Point mutations in an antibody Fv designed against a Coprobacter protein

The target was a T9SS type A sorting domain-containing protein from Coprobacter.

Target sequence: MALGLISAFNSFFTSDTKIRYTLSEDVVNANLYIYNMQGTQIKNISGLSGGAGVITINGRELKAGMYIYTLIADGKEVDTKRMILTD

Starting Fv, with VH and VL each numbered sequentially: VH: QVQLVQSGAEVKETGESLNISCKVSGNSSSYLFISWVRQMPGNGLEWMGRISPDFSYINYRPSFQGHVTISADKSTSTAYLQWRSLKASDTAMYYCARWGLIINSDGYNYFAFDIWGQGTMVTVSS VL: EIVMTQSPLTLPVTPGAPASISCRSSQSLPPSTVNSAPDWYLQKPGQSPQLLIYLVSYRFSGVPDRFSGSGSGTDFTLKISRVEAEDVGVYYCMQRLEYIDFGQGTRLEIK

Folding the sequences together gives this model.
Amino acid sequence: MALGLISAFNSFFTSDTKIRYTLSEDVVNANLYIYNMQGTQIKNISGLSGGAGVITINGRELKAGMYIYTLIADGKEVDTKRMILTD
Amino acid sequence: QVQLVQSGAEVKETGESLNISCKVSGNSSSYLFISWVRQMPGNGLEWMGRISPDFSYINYRPSFQGHVTISADKSTSTAYLQWRSLKASDTAMYYCARWGLIINSDGYNYFAFDIWGQGTMVTVSS
Amino acid sequence: EIVMTQSPLTLPVTPGAPASISCRSSQSLPPSTVNSAPDWYLQKPGQSPQLLIYLVSYRFSGVPDRFSGSGSGTDFTLKISRVEAEDVGVYYCMQRLEYIDFGQGTRLEIK
């Protein structure tokens, strides 16, 4: 069973967003998906593996606003959270 | 096995208030919204609005803004559709549907109305 | 608001024959790869709607392969290669780019 803990914060200097995650060590493949509030997928970040990691989203790639991000590991949804990006 | 279980049929009179419910039971996957969809007799589907209980976000089709209230109770996993004063034109079938995550093996994952409630028939007599 | 216009509104079909349902949006919809292109739903008699096709062409779990979707821009099509009695009902296309808008529905009937 894959377990995940996701948090996100915005970097004011670069407007980058960092999303931290933890997955069980036996996870082979994981992806992070980002959706707008209409459910439109705007990013797919692949190649995540078991253990802890950090994903950096370049601020110039996303407008300010509310987004949903979903961590999927080995074909199963692990965690889904909201983030608010500010200018 | 996620299910959306709606409250029972209602027979009401013009001017009465009404609150119908949609309970999300089962717990296998995430969803972003619960939407309410109206189907007037002999007519098609009309999206009324949606709520994300986890994110305290509510969005209405403009034509329904002010005519109904959508709300939710996170502790019971229940969404609500409410009228303060029913009109005869509110006679319809009301569905709730979840905007749920569909996971694909092709690397693309999507939201869609993957699970629908059984419907609540509301009949309003003048 | 995006108006979704279906044709025909009523479609009588001989069993085993193909069927085709058209859906046109009042404005161009982005490609399915951005998760905003239309879905198709079926409401069988006396039942709740059910998902058939999402994002133009993806079949939902359990949907037979005789159902297929296609299209881009403003023009989208649902096809049934061989209609069966169980396919009777009202078919709705739905856009999800801005709010949610359903087409008027196409009632599929067996002759």

All structures and binding outcomes described here were predicted computationally, and none was measured in an assay.

(1) The first variant combined VH Y108L in CDR-H3 with VL N35L in CDR-L1. The starting design, which served as the reference, had no reliable pose, so neither original residue had assignable contacts. Predicted binding was essentially unchanged. The variant also lacked a dependable pose, and the leucines were not kept.

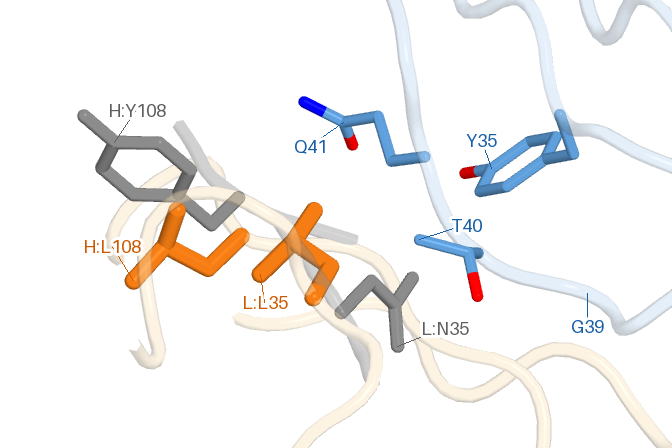
VH Y108L and VL N35L near target Tyr35, Gly39, Thr40 and Gln41, with old side chains in gray, new ones in orange and target residues in blue. Only one of the repeated predictions is pictured each time, with dashes for its possible hydrogen bonds; a bond that most other predictions lack is treated as absent in the text.

(2) VH R50K exchanged one basic residue for another in CDR-H2, where the arginine had no assignable partner. The mutation was predicted to boost binding greatly, and the variant became the reference. A defined pose emerged, with VH Lys50 hydrogen-bonded to the backbone of Met37 in a target loop. A compact amine may suit this site better than a broad guanidinium group.

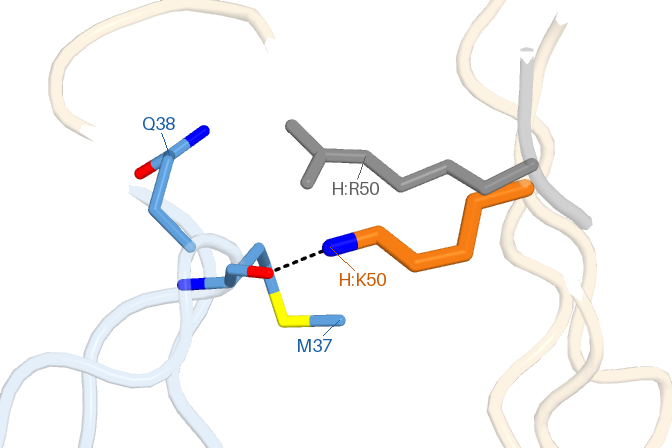
VH R50K beside target Met37 and Gln38.

(3) VH N109E was paired with VL S36Y. VH Asn109 had packed against target Tyr33 and Ile72, hydrogen-bonding to Tyr33 and, through its backbone, to Tyr35; VL Ser36 only grazed target Thr40. Predicted binding was sharply reduced, and the pair was discarded. No reliable pose remained. Either a charge against a largely nonpolar patch or a bulky ring beside the target loop could have been responsible.

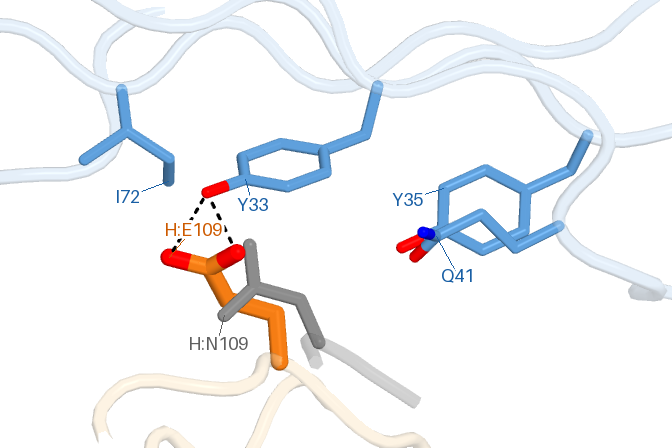
VH N109E with target Tyr33, Tyr35, Gln41 and Ile72.

(4) VH Y31N and K50T altered a CDR-H1 tyrosine that lay against target Glu77 and Thr80, hydrogen-bonding to the former, and the lysine bonded to target Met37. The variant was inferior by the score and was dropped. VH Asn31 kept the hydrogen bond and the Thr80 contact, but VH Thr50 made no lasting contact, and VH Phe55 lost its hold on target Ile68, Lys81 and Arg82. Threonine was probably too short, although the loss of the ring may also have mattered.

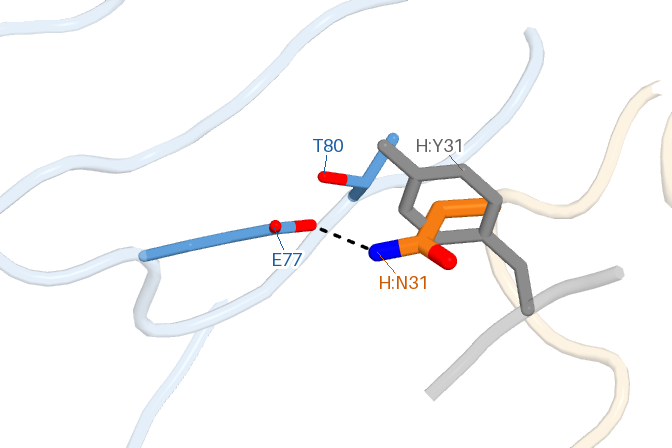
VH Y31N next to target Glu77 and Thr80.

(5) VH N109T alone replaced the asparagine that contacted target Tyr33, Tyr35 and Ile72. Predicted binding stayed about level, and the reference was retained. Threonine still packed against Tyr33 and Ile72 and formed a hydrogen bond with Tyr35, suggesting that either small, neutral polar residue could serve on these strands.

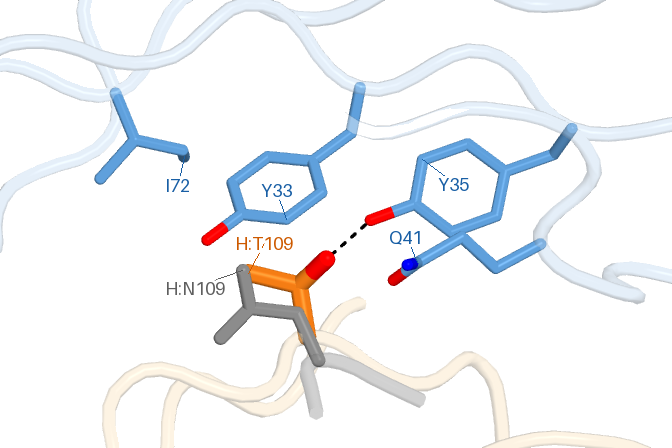
VH N109T among target Tyr33, Tyr35, Gln41 and Ile72.

(6) VH Y57G removed a CDR-H2 ring that rested on target Met37 and Met66, while VH G107F enlarged a CDR-H3 residue that just brushed target Tyr33, Gln41 and Asn44. Together they were expected to reduce affinity severely, and neither was kept. The model no longer placed the Fv reliably. Lost methionine packing and crowding at the former glycine were both plausible causes.

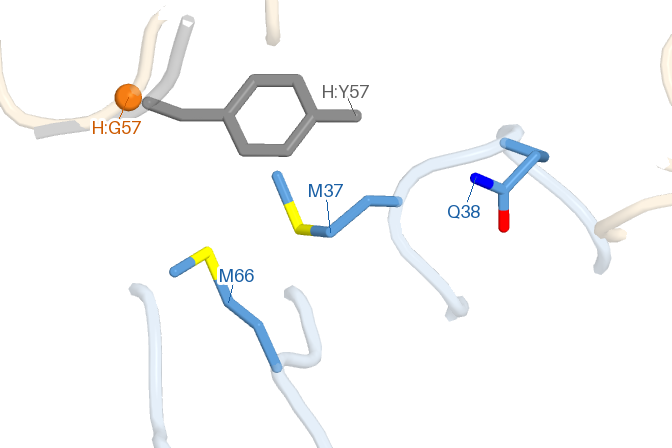
VH Y57G with target Met37, Gln38 and Met66, the variant superimposed on the reference pose.

(7) VH W99F and F113L reduced the size of two CDR-H3 residues. The tryptophan had packed against target Gln38, whereas the phenylalanine had no persistent target contact. This variant was superior by the score and became the reference. VH Phe99 touched both Gln38 and Gly39, and VH Leu113 stayed out of contact. Elsewhere, VH Leu101 gained packing on target Thr70 and Glu77, and VH Phe111 on target Ile68. CDR-H3 may have seated more closely, though neither mutation could be credited separately.

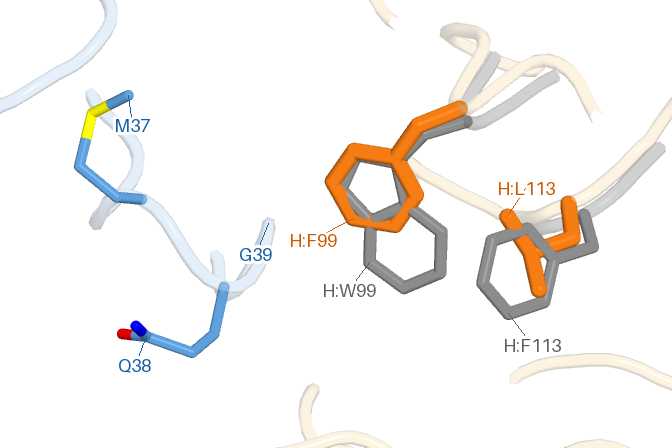
VH W99F and F113L, shown with target Met37, Gln38 and Gly39.

(8) VH S52F changed a CDR-H2 serine without a regular partner, and VL N35T an asparagine lying against target Gln41. Predicted binding was little altered, so the reference stood. VH Phe52 reached target Met37, but VH Phe55 lost contact with that residue, and VL Thr35 only skimmed target Thr40. Hydrogen bonding to target Glu77 passed from VH Tyr31 to VH Ser30. Contacts appeared to have been traded with no net benefit.

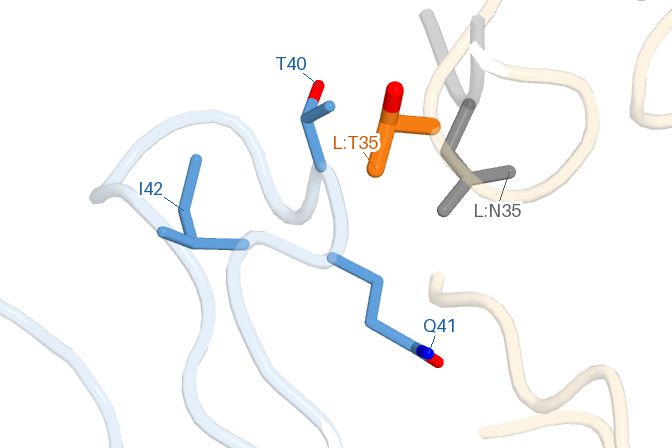
VL N35T near target Thr40, Gln41 and Ile42.

(9) VH F111Y added a hydroxyl to the CDR-H3 ring that packed against target Tyr35, Gly39 and Ile68. This single change was predicted to impair binding substantially and was rejected. The tyrosine formed a hydrogen bond with target Thr70 but no longer packed on Ile68, and VH Tyr31 lost its bond to target Glu77 and its contact with Thr80. Accommodating a polar group at this hydrophobic site probably cost more than the new bond returned.

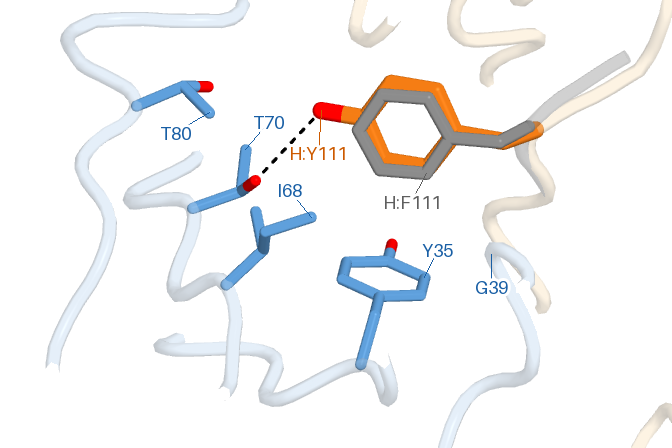
VH F111Y amid target Tyr35, Gly39, Ile68, Thr70 and Thr80.

(10) VH F55D was combined with VH Y110A. The CDR-H2 phenylalanine had contacted target Met37, Ile68, Thr80, Lys81 and Arg82, with a backbone hydrogen bond to the last; the CDR-H3 tyrosine scarcely reached target Tyr35 and Gly39. The pair was expected to enhance affinity and was carried forward as the reference. VH Asp55 formed a salt bridge with Arg82, VH Ala110 made no lasting contact, and VH Tyr31 took up packing on Met37 and Ile68. Charge pairing, with another ring covering the vacated surface, was a plausible explanation, but the alanine may have contributed.

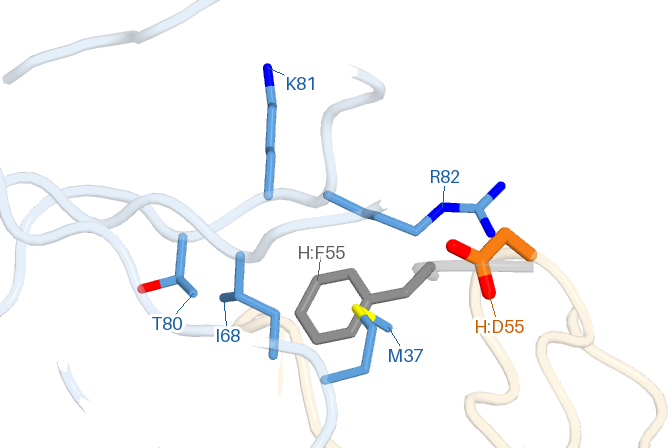
VH F55D with target Met37, Ile68, Thr80, Lys81 and Arg82.

(11) VH I103T and F111T put threonines in place of two hydrophobic CDR-H3 residues. The isoleucine had lain against target Ile72 and Glu77, and the phenylalanine against target Tyr35, Gly39 and Ile68. A large fall in binding was predicted, and the variant was set aside. It had no dependable pose, probably because the smaller, more polar side chains could not cover the nonpolar face of the strands.

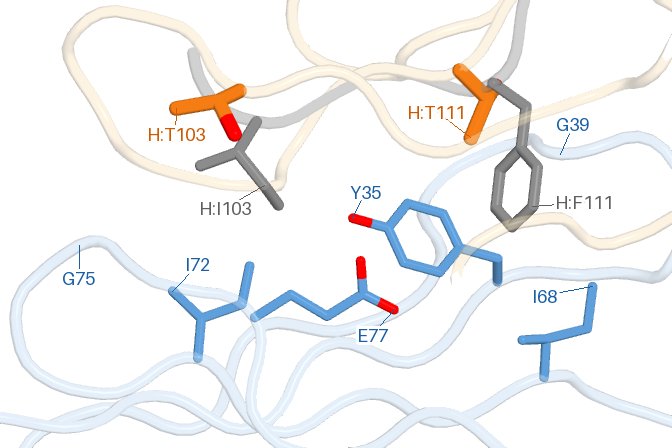
VH I103T and F111T with target Tyr35, Gly39, Ile68, Ile72, Gly75 and Glu77, the variant overlaid on the reference pose.

(12) VH K50R restored the original arginine in place of the lysine bonded to the target Met37 backbone. The reversion was predicted to diminish binding markedly, so lysine stayed. Arginine made the same hydrogen bond, but despite some new CDR-H3 contacts, VH Tyr31 lost its packing on target Met37 and Ile68, and VH Asp55 its packing on target Arg82. The larger group may have unsettled its neighbours.

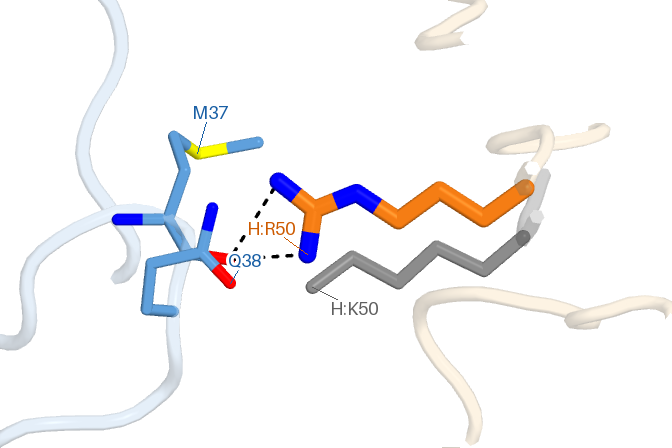
VH K50R alongside target Met37 and Gln38.

(13) VH K50R was next joined by VH N109T. In the reference, the lysine bonded to target Met37, and the asparagine now only lightly touched target Tyr33, Tyr35 and Ile72. Predicted binding was reduced, and the reference was kept. The pose shifted: VH Arg50 retained the backbone bond, and VH Thr109 packed on Tyr33 and Tyr35 and hydrogen-bonded to Tyr35 and target Gln41. VH Tyr31, however, left target Met37, Ile68 and Thr80. The threonine seemed to offset only part of the cost of arginine.

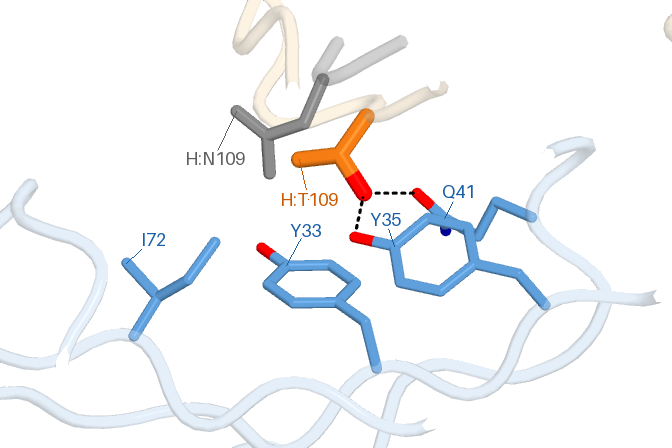
VH N109T and target Tyr33, Tyr35, Gln41 and Ile72.

(14) VH S30N and Y57L replaced a CDR-H1 serine hydrogen-bonded to target Glu77 and the tyrosine spanning target Met37 and Met66. The combination proved inferior by the score and was not adopted. VH Asn30 kept the bond and added packing on Glu77, whereas VH Leu57 reached only Met66. A ring may be needed to span both methionines, although a penalty from the asparagine could not be excluded.

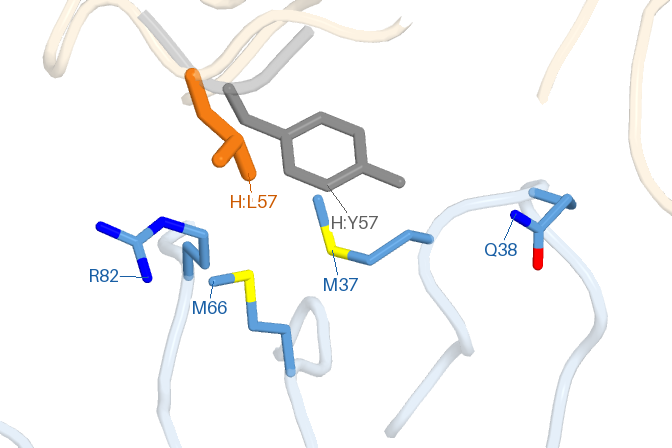
VH Y57L near target Met37, Gln38, Met66 and Arg82.

(15) VH F99N removed the ring resting on target Gln38, and VL V34F enlarged a CDR-L1 residue that shared a backbone-to-backbone hydrogen bond with target Gln41. Affinity was expected to drop steeply, and both were discarded. VH Asn99 had no persistent contact, VL Phe34 packed on Gln41 without the backbone bond, and VL Ser36 lost its hydrogen bond to target Thr40. The grip on this target loop had apparently loosened from both chains.

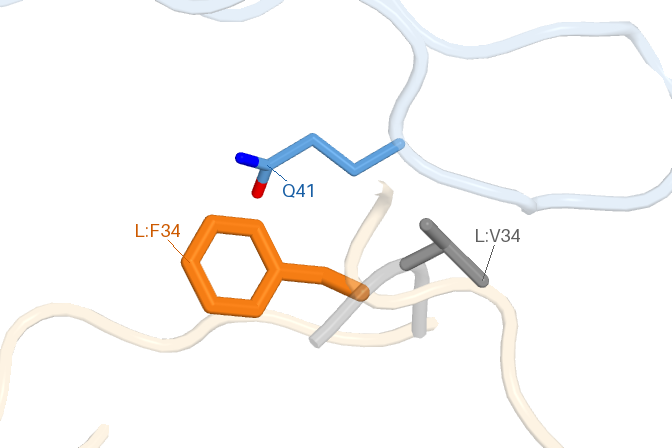
VL V34F beside target Gln41.

(16) VH S30N, at the serine bonded to target Glu77, was paired with VH L101H, at a CDR-H3 leucine packed against target Tyr35 and Thr70. The mutations were predicted to impair binding, leaving the reference in place. VH Asn30 again bonded to and packed on Glu77, and VH His101 kept the leucine's partners while adding hydrogen bonds to Tyr35 and Glu77. However, VL Val34 and Ser36 lost their bonds to target Gln41 and Thr40. The new polar contacts may not have repaid that loss, and neither mutation was isolated.

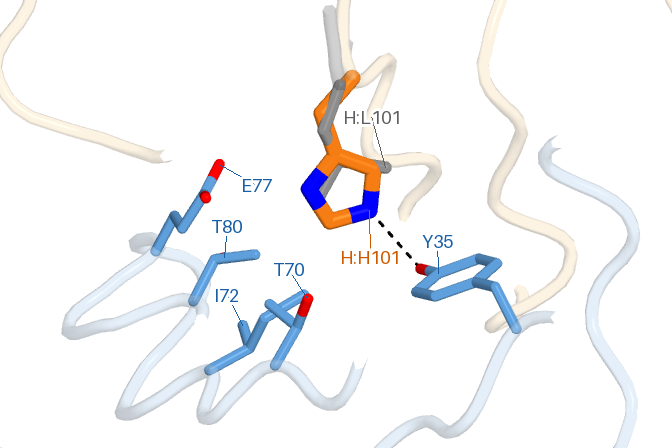
VH L101H with target Tyr35, Thr70, Ile72, Glu77 and Thr80.

(17) VH Y31P replaced the tyrosine that by then packed against target Met37, Ile68, Thr80 and Arg82, and VH G107H a glycine that grazed target Tyr33. Predicted binding was reduced, and the pair was rejected. VH Pro31 made no lasting contact, and VH His107 still only grazed Tyr33. New hydrogen bonds from VH Ser52 to target Arg82 and from VH Tyr57 to target Gln38 probably could not make up for the missing ring.

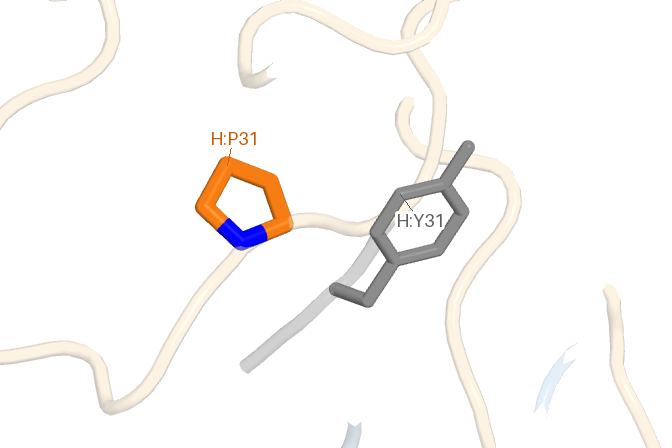
VH Y31P, with the reference superimposed on the variant's pose and no target residue near enough to be drawn.

The best design overall was variant 10, which carried VH R50K, F55D, W99F, Y110A and F113L with an unaltered VL. It was far superior to the starting design by the score, although its interface was modelled with only moderate confidence.

Final sequence: VH: QVQLVQSGAEVKETGESLNISCKVSGNSSSYLFISWVRQMPGNGLEWMGKISPDDSYINYRPSFQGHVTISADKSTSTAYLQWRSLKASDTAMYYCARFGLIINSDGYNAFALDIWGQGTMVTVSS VL: EIVMTQSPLTLPVTPGAPASISCRSSQSLPPSTVNSAPDWYLQKPGQSPQLLIYLVSYRFSGVPDRFSGSGSGTDFTLKISRVEAEDVGVYYCMQRLEYIDFGQGTRLEIK

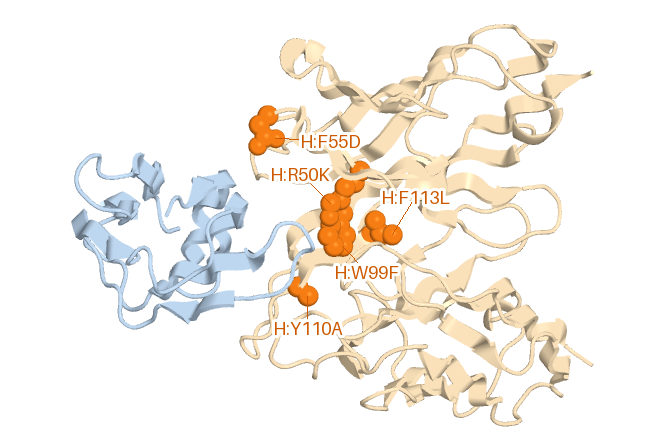
The whole final complex, with the target in pale blue, the Fv in pale orange and side chains differing from the start as orange spheres.

Overall, the predictions favored hydrophobic cover of the target's strands. VH Phe111 lay on target Tyr35 and Ile68, VH Leu101 on Tyr35 and Thr70, and VH Ile103 on Ile72 and Glu77. Aromatic rings at VH 31, 33 and 57 surrounded target Met37, and VH Phe99 rested on target Gln38. The favored polar contacts ran from VH Lys50 to the target Met37 backbone, from VH Asp55 to target Arg82, from VH Ser30 to target Glu77, and from the VL Val34 backbone and VL Ser36 to target Gln41 and Thr40. VH 109 tolerated either asparagine or threonine.

The clearest choices to avoid were arginine at VH 50 and tyrosine at VH 111, each of which was strongly disfavored on its own. Paired mutations argued less directly against removing the rings at VH 31, 57 and 99, placing polar residues at VH 101 and 103 or a negative charge at VH 109, and adding bulk at VH 107 or VL 34 and 36. Extra hydrogen bonds did not improve predicted binding when established contacts were lost along with them.